Mutating a three-helix minibinder against a DNA repair methyltransferase

The target is a methylated-DNA--[protein]-cysteine S-methyltransferase from an unclassified Mesosutterella, possibly one domain of the full protein: MRPLPAGRSVRLLRWPFADVEILADGSGMLLGVEVYPPGSRPEPSAPCGSESVERARAALEAYFENPQSLDCRDWTDEPCLARGSAFEQRIWRALADIPCGATETYGELAARVGSPGGARAAGHAARTNPLAILLPCHRVVGASGLTGYHGRTDGPFVEVKRALLQREAEQTIRWWF

The starting binder has 67 residues: SEAEREREAVRRRIKEVERELEASGTEDEELRKKLKKAAEILASLLKAGFPGRILRQMLEKMIAELQ

The predicted pose of the binder on its target:
Amino acid sequence: MRPLPAGRSVRLLRWPFADVEILADGSGMLLGVEVYPPGSRPEPSAPCGSESVERARAALEAYFENPQSLDCRDWTDEPCLARGSAFEQRIWRALADIPCGATETYGELAARVGSPGGARAAGHAARTNPLAILLPCHRVVGASGLTGYHGRTDGPFVEVKRALLQREAEQTIRWWF
Amino acid sequence: SEAEREREAVRRRIKEVERELEASGTEDEELRKKLKKAAEILASLLKAGFPGRILRQMLEKMIAELQ
Repeated sequence: MRPLPAGRSVRLLRWPFADVEILADGSGMLLGVEVYPPGSRPEPSAPCGSESVERARAALEAYFENPQSLDCRDWTDEPCLARGSAFEQRIWRALADIPCGATETYGELAARVGSPGGARAAGHAARTNPLAILLPCHRVVGASGLTGYHGRTDGPFVEVKRALLQREAEQTIRWWF
Repeated sequence: SEAEREREAVRRRIKEVERELEASGTEDEELRKKLKKAAEILASLLKAGFPGRILRQMLEKMIAELQ
């Protein structure tokens, strides 16, 4: 996620394994959700309380309590997706179909949106996803392993992605048994 | 490598559990479906390159829930 324009506001959630920022424009319209290593983000000076930010907050807190609670398909029509190219929007919406507890490779995702052989392009598009977690880009992995938020292959961003995937897998397994 | 050995150990343990459940001869279809689904989740994480130690912990929790 690229930096937002001036006049934006932020709502910060602090989880044991991640800091989650909900971003809004000056009118309070939801612009994005970004995920960071725990403890890495400063407290916002102008907290946002808009209806769209509160909807995202509630969904994210419910996800934290139980990852199975989030229906990612509820987020495929958010206005903020319009800023992406047609290909980016197809990738972002296709993310919603990856089940909680499961993963796909970038090649599998590319094939599902009709671009077989487009793994690199799908990976680039997934990294620009405006709604982390809500559109679950963390469930897409490289053929040879995890890549973190912002494309890193090691360090604290990979750890956040691993923590999300681990929590989803553990809760999914526990929920079925 | 150590990571590959750990992955193979997890894979083998899943097959052992599946064989033990089949050998019982009395398992209901619902339990078999749940076990197969859980194994698919762990296999997905293996493919994603999760550390074997984490995957072993998850597998042991799964086995404990079955008992």

The site runs along a helical stretch of the target from Arg162 to Trp176, followed by Phe177, with loop residues such as Thr103, Val141 and Leu146 at one end. The binder meets it with its second and third helices and the loop between them. All structures and binding outcomes here are computational predictions, and none has been measured. Each round mutates the best design so far, called the reference, and is compared with it.

Round 1 combines A38W, K61R and L66S, and predicted affinity falls. In the reference, binder Ala38 lies against target Ile173 and Phe177, binder Lys61 is near the similarly charged target Arg174, and binder Leu66 makes no lasting contact. The mutant cannot be placed reliably on the target. Tryptophan may be too large for the alanine's space, and arginine keeps the positive charge, but the effects cannot be separated. The mutations are discarded.

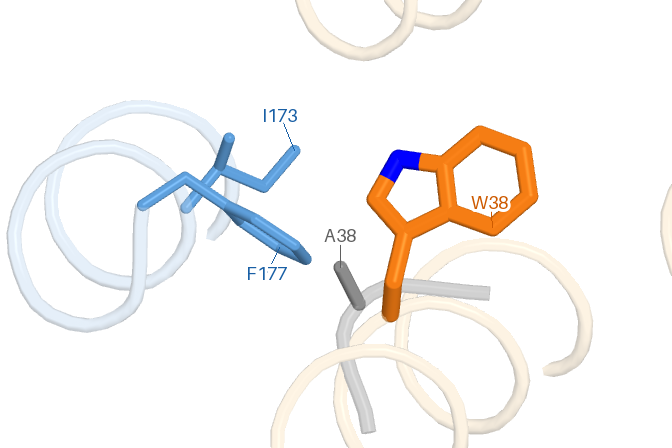
A38W beside target Ile173 and Phe177, with the old side chain in gray, the new one in orange and target residues in blue. Throughout, dashed lines are the polar contacts of just the one model drawn; a bond that most other predictions lack is treated as absent in the text.

Round 2 introduces L35V, K47S and K61Y, and the design is predicted to bind better. Where Lys61 brought a positive charge close to target Arg174, Tyr61 rests against that arginine and Ile173. Replacing a likely repulsion with ring packing is a plausible source of the gain, though it is not tested alone. Binder Val35 also engages target Phe177, which the leucine only grazed, while position 47 stays peripheral. Elsewhere, binder Ala38 gains contact with target Trp176 and binder Met58 with Ile173, and binder Pro51 leaves Arg162. This design becomes the reference.

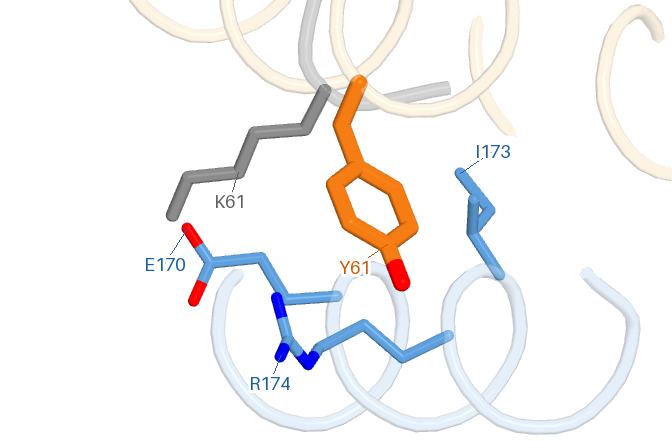
K61Y with target Glu170, Ile173 and Arg174.

With L45I, F50V, Y61R and E65D in round 3, predicted affinity falls sharply. No dependable complex emerges, so only the old contacts can guide us. Valine has much less surface than binder Phe50, which covered target Leu146, Arg162, Leu165 and Gln166, and Arg61 restores a positive charge where the tyrosine met target Arg174. Aspartate shortens the side chain that reached target Phe177, and Ile45 adds a branch near the backbone at a lightly engaged position. Any of these could contribute, and none is kept.

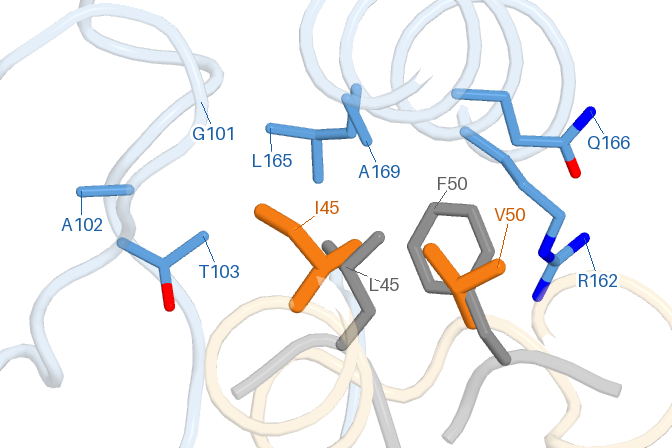
F50V and L45I among target Gly101, Ala102, Thr103, Arg162, Leu165, Gln166 and Ala169.

Round 4 makes the single mutation S47Q, which is predicted to weaken binding. The serine on the binder's second helix brushes target Ala143 and Gly145, and the longer glutamine brushes Thr105 and Ala143 without gaining a firm hold. Binder Ala38 also loses contact with target Trp176, although these small shifts offer no clear cause. Serine stays.

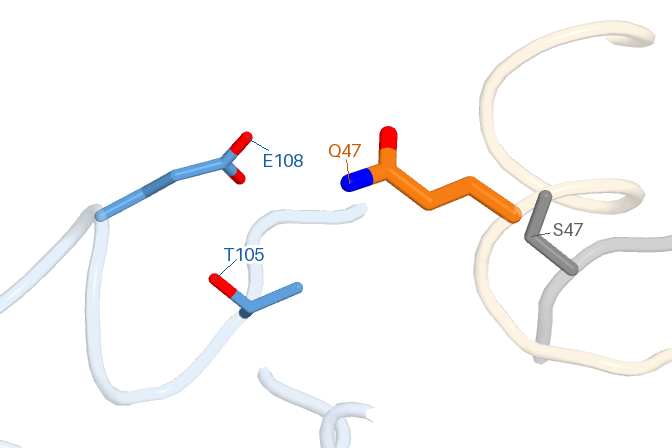
S47Q near target Thr105 and Glu108.

Round 5 tests F50I alone, and predicted affinity is essentially unchanged. In the binder's loop, the isoleucine holds on to target Arg162 but gives up the phenylalanine's contacts with Leu146, Leu165 and Gln166. The aromatic ring therefore seems to contribute less than its broad footprint suggests. The reference keeps Phe50.

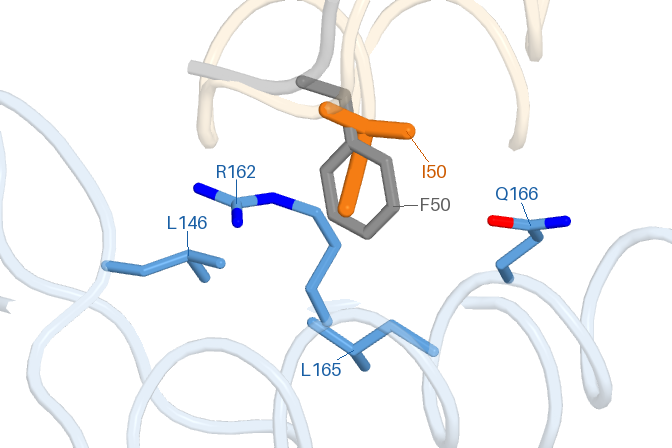
F50I with target Leu146, Arg162, Leu165 and Gln166.

In round 6, A48Y, F50I, M62V and L66A together give a design expected to be a stronger binder. Binder Ala48 touched target Val141 and shared a backbone hydrogen bond with Leu146. Tyr48 instead packs among Thr103, Val141, Leu146 and Leu165 and hydrogen-bonds to Thr103, while its backbone bonds to Arg162. Tyrosine suits such a spot, offering a ring to the nonpolar side chains and a hydroxyl to a polar neighbor.

Binder Ile50 now meets target Arg162 and Gln166, Val62 keeps the methionine's contact with Phe177, and Ala66 gives up the leucine's. Binder Leu45 settles against target Leu165 and Ala169, while binder Ser44 loses a hydrogen bond to Thr103 and Met58 moves off Ile173. Since F50I alone made little difference, Tyr48 is an attractive explanation, but it is not isolated. All four mutations enter the reference.

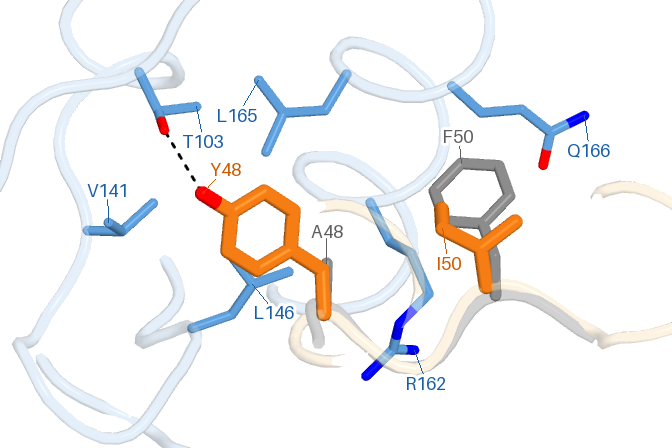
A48Y and F50I with target Thr103, Val141, Leu146, Arg162, Leu165 and Gln166, the old binder overlaid on the new pose.

M58L, in round 7, leaves predicted binding about where it was. Both side chains extend from the binder's third helix to lie against target Glu170. Leucine is close to methionine in size and nonpolar character, which probably lets it do the same job. Met58 is retained.

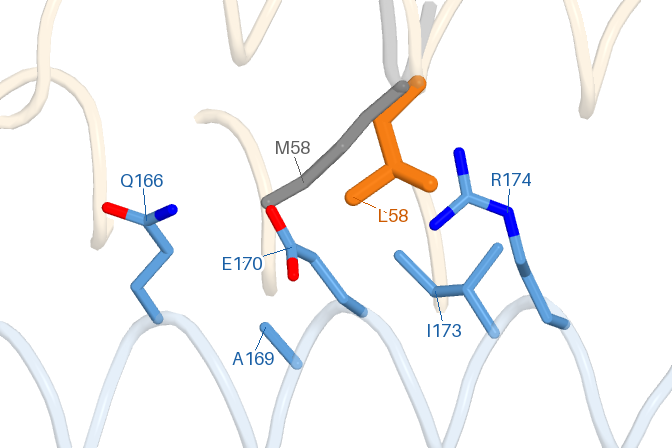
M58L with target Gln166, Ala169, Glu170, Ile173 and Arg174.

Round 8 tries M58Y at the same position, and this mutant is predicted to bind far worse. Tyrosine also lies against target Glu170, so the contacts do not account for the loss. Taken with the leucine result, it suggests that the space accepts a medium aliphatic side chain more readily than a bulky, rigid ring. The reference is unchanged.

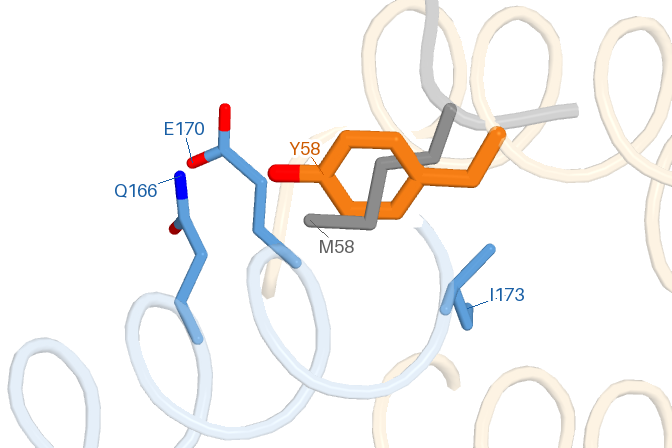
M58Y with target Gln166, Glu170 and Ile173.

Round 9 reverses a charge with E65K, and predicted affinity rises. Near the end of the binder's third helix, lysine packs against target Phe177 just as glutamate did. A positive charge can be a better neighbor for an aromatic ring than a negative one, but no new contact confirms that explanation. Lys65 is carried forward.

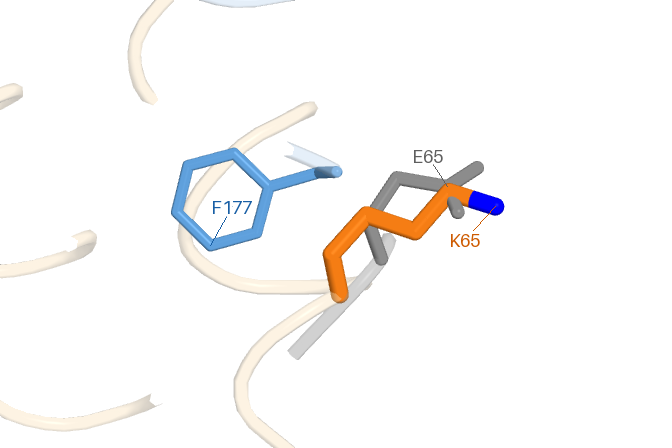
E65K beside target Phe177.

Round 10 applies S47Q to the current reference, with no appreciable change in predicted affinity. Binder Ser47 now has no consistent partner on the target, and glutamine only skims Ala143. The same mutation was unfavorable in round 4, so its effect appears to depend on the surrounding design. It helps in neither setting, and serine remains.

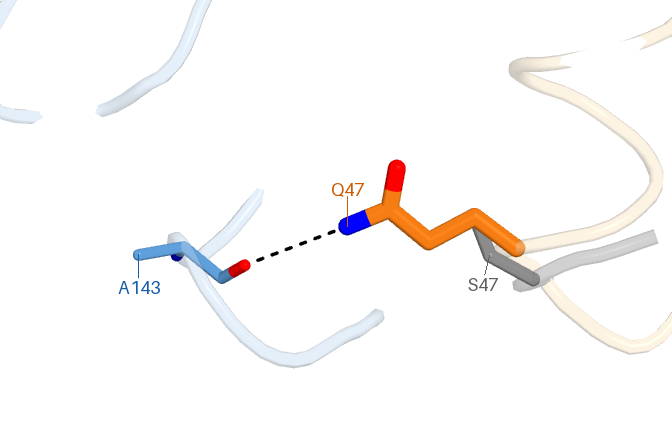
S47Q near target Ala143.

The round 11 mutant carries K37R, I41S, G49S and I50L and is expected to be a much weaker binder. Its position on the target is uncertain. Binder Ile41 had packed against target Ala169 and Trp176, and a small polar serine would probably leave that nonpolar surface poorly covered. The other mutations alter the lysine lying on target Trp176, a flexible loop glycine near Arg162, and the isoleucine on Arg162 and Gln166. Their separate effects are unknown, and the set is dropped.

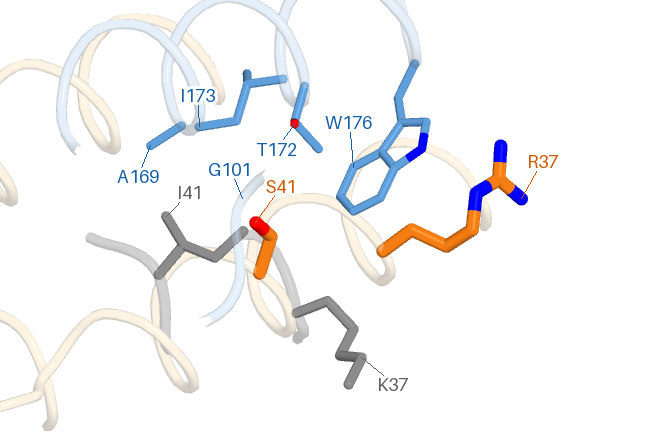
I41S and K37R with target Gly101, Ala169, Thr172, Ile173 and Trp176.

Round 12 brings K34M, L45Y, Y48W and K65I, which are predicted to weaken binding greatly. There is no trustworthy pose to inspect. Methionine cannot supply the hydrogen bond from binder Lys34 to the backbone of target Trp176, and isoleucine removes the charge beside Phe177. Tryptophan at 48 lacks the tyrosine's hydroxyl and, together with a new ring at 45, where leucine met target Ala169, may crowd the interface. The reference stands.

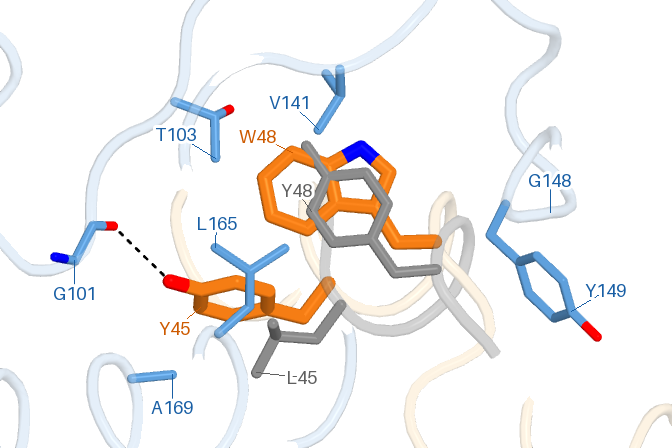
Y48W and L45Y with target Gly101, Thr103, Val141, Gly148, Tyr149, Leu165 and Ala169.

Round 13 makes L55V, and the binder is predicted to bind better. Neither leucine nor valine at this third-helix position keeps contact with the target, so the interface offers no direct explanation. The smaller side chain might adjust how the binder's own helices sit together. Val55 joins the reference.

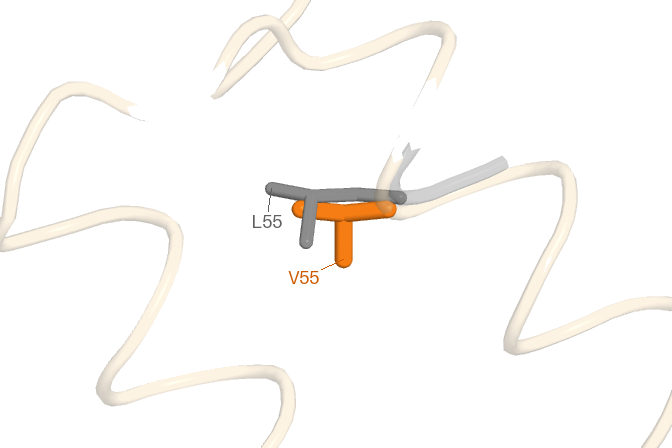
L55V, with no target residue close enough to be drawn.

After V35E in round 14, predicted affinity holds roughly level. Glutamate maintains the valine's contact with target Phe177, presumably through the nonpolar part of its side chain. Binder Lys34 loses its hydrogen bond to the backbone of target Trp176, and binder Ala38 loses contact with Ile173, so neither interaction seems indispensable here. Val35 is kept.

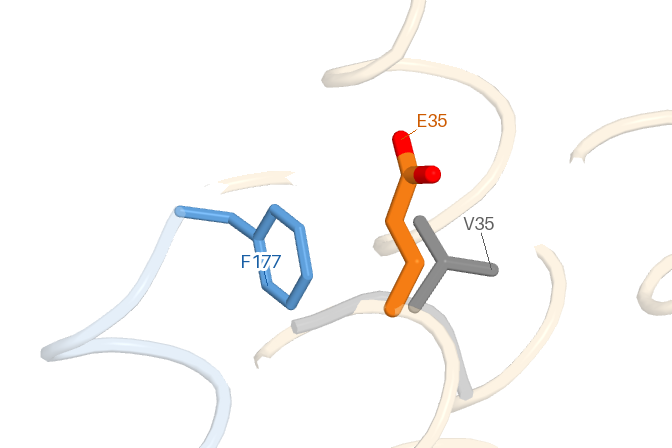
V35E beside target Phe177.

Round 15 combines I41V, I50L, I54E and V62I, and predicted affinity falls. Binder Val41, a carbon smaller than isoleucine, now only grazes target Gly101, Ala169 and Trp176. Binder Ile54 had packed against target Gln166, whereas Glu54 puts a negative charge near Glu170. Leu50 preserves the loop's contacts, Ile62 adds target Ile173 to Phe177, and binder Ala38 reaches Trp176. Looser packing at 41 and repulsion at 54 may outweigh these additions. None of the mutations is adopted.

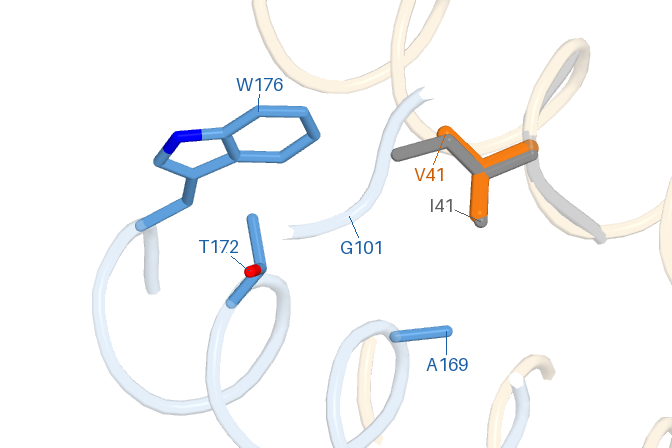
I41V with target Gly101, Ala169, Thr172 and Trp176.

K37I, Y48D and M58A make up round 16, and the design is predicted to bind much worse. It finds no convincing placement. Aspartate would exchange the ring of binder Tyr48 for a short, charged group among target Val141, Leu146 and Leu165. Alanine also removes most of the side chain that met target Glu170, and isoleucine replaces the long lysine on Trp176. The loss cannot be assigned to one mutation, and all are set aside.

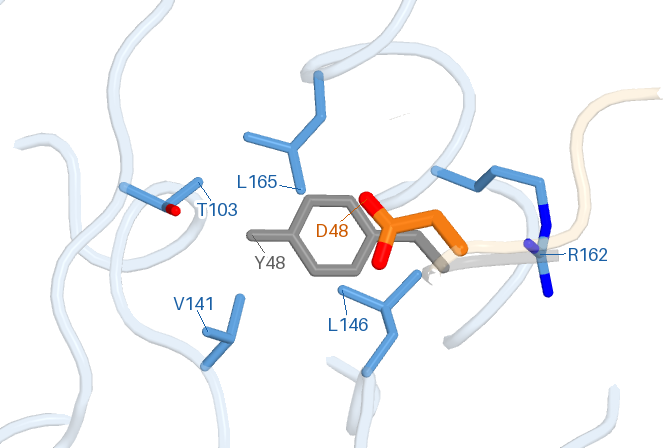
Y48D with target Thr103, Val141, Leu146, Arg162 and Leu165.

Round 17 introduces K34I, L45V, Y48E and Y61I, and predicted affinity drops steeply. Again the complex cannot be modelled with confidence. Glutamate at 48 would bring charge into a largely nonpolar patch, and Ile61 lacks the ring that covered target Ile173 and Arg174. Val45 has less reach toward target Ala169, and Ile34 has no side-chain donor for the backbone of Trp176. These losses may well compound, and the reference is retained.

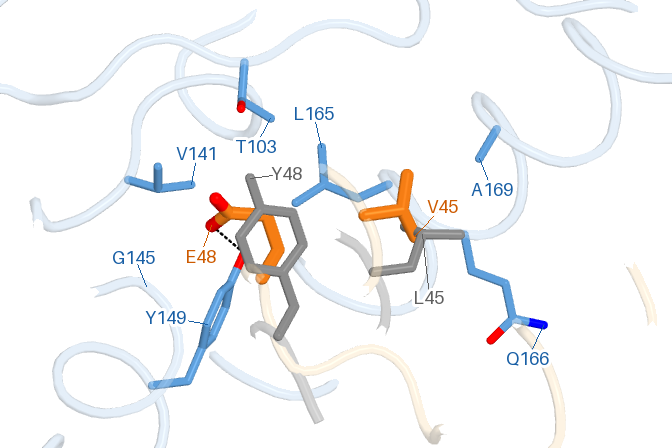
Y48E and L45V with target Thr103, Val141, Gly145, Tyr149, Leu165, Gln166 and Ala169.

The best design is the reference from round 13, carrying L35V, K47S, A48Y, F50I, L55V, K61Y, M62V, E65K and L66A. It has a confidently modelled interface and is predicted to bind far better than the starting binder.

Its sequence is: SEAEREREAVRRRIKEVERELEASGTEDEELRKKVKKAAEILASLLSYGIPGRIVRQMLEYVIAKAQ

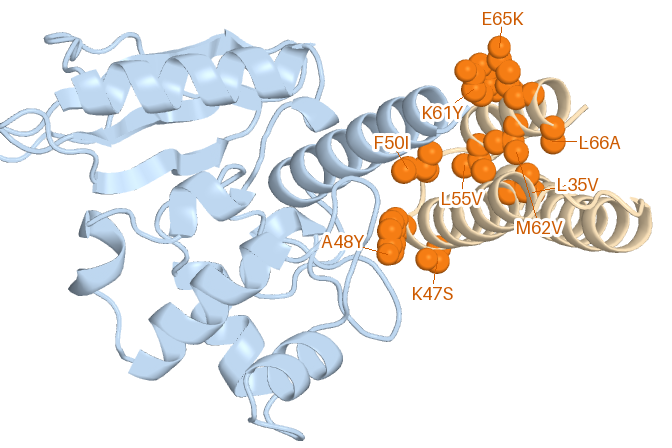
The final complex, with the target in pale blue, the binder in pale orange and side chains that differ from the start as orange spheres.

The predictions favor a binder that covers both ends of this site. At one end, Tyr48 fits among target Thr103, Val141, Leu146 and Leu165, with a hydrophobic residue at 50 against Arg162 and Gln166. In the middle, the favored binder residues are isoleucine at 41 and leucine at 45 against target Ala169, isoleucine at 54 against Gln166, methionine or leucine at 58 against Glu170, and tyrosine at 61 over Ile173 and Arg174. At the other end, binder Leu31, Lys34, Val35, Lys37, Ala38, Val62 and Lys65 gather around target Trp176 and Phe177. Single mutations support lysine over glutamate at 65 and, away from the interface, valine over leucine at 55.

The predictions argue most directly against tyrosine at 58, and glutamine at 47 offers nothing. On the less certain evidence of combined mutations, they also disfavor large rings at 38 and 45, smaller side chains at 41, acidic residues or tryptophan at 48, and like charges facing target Glu170 or Arg174.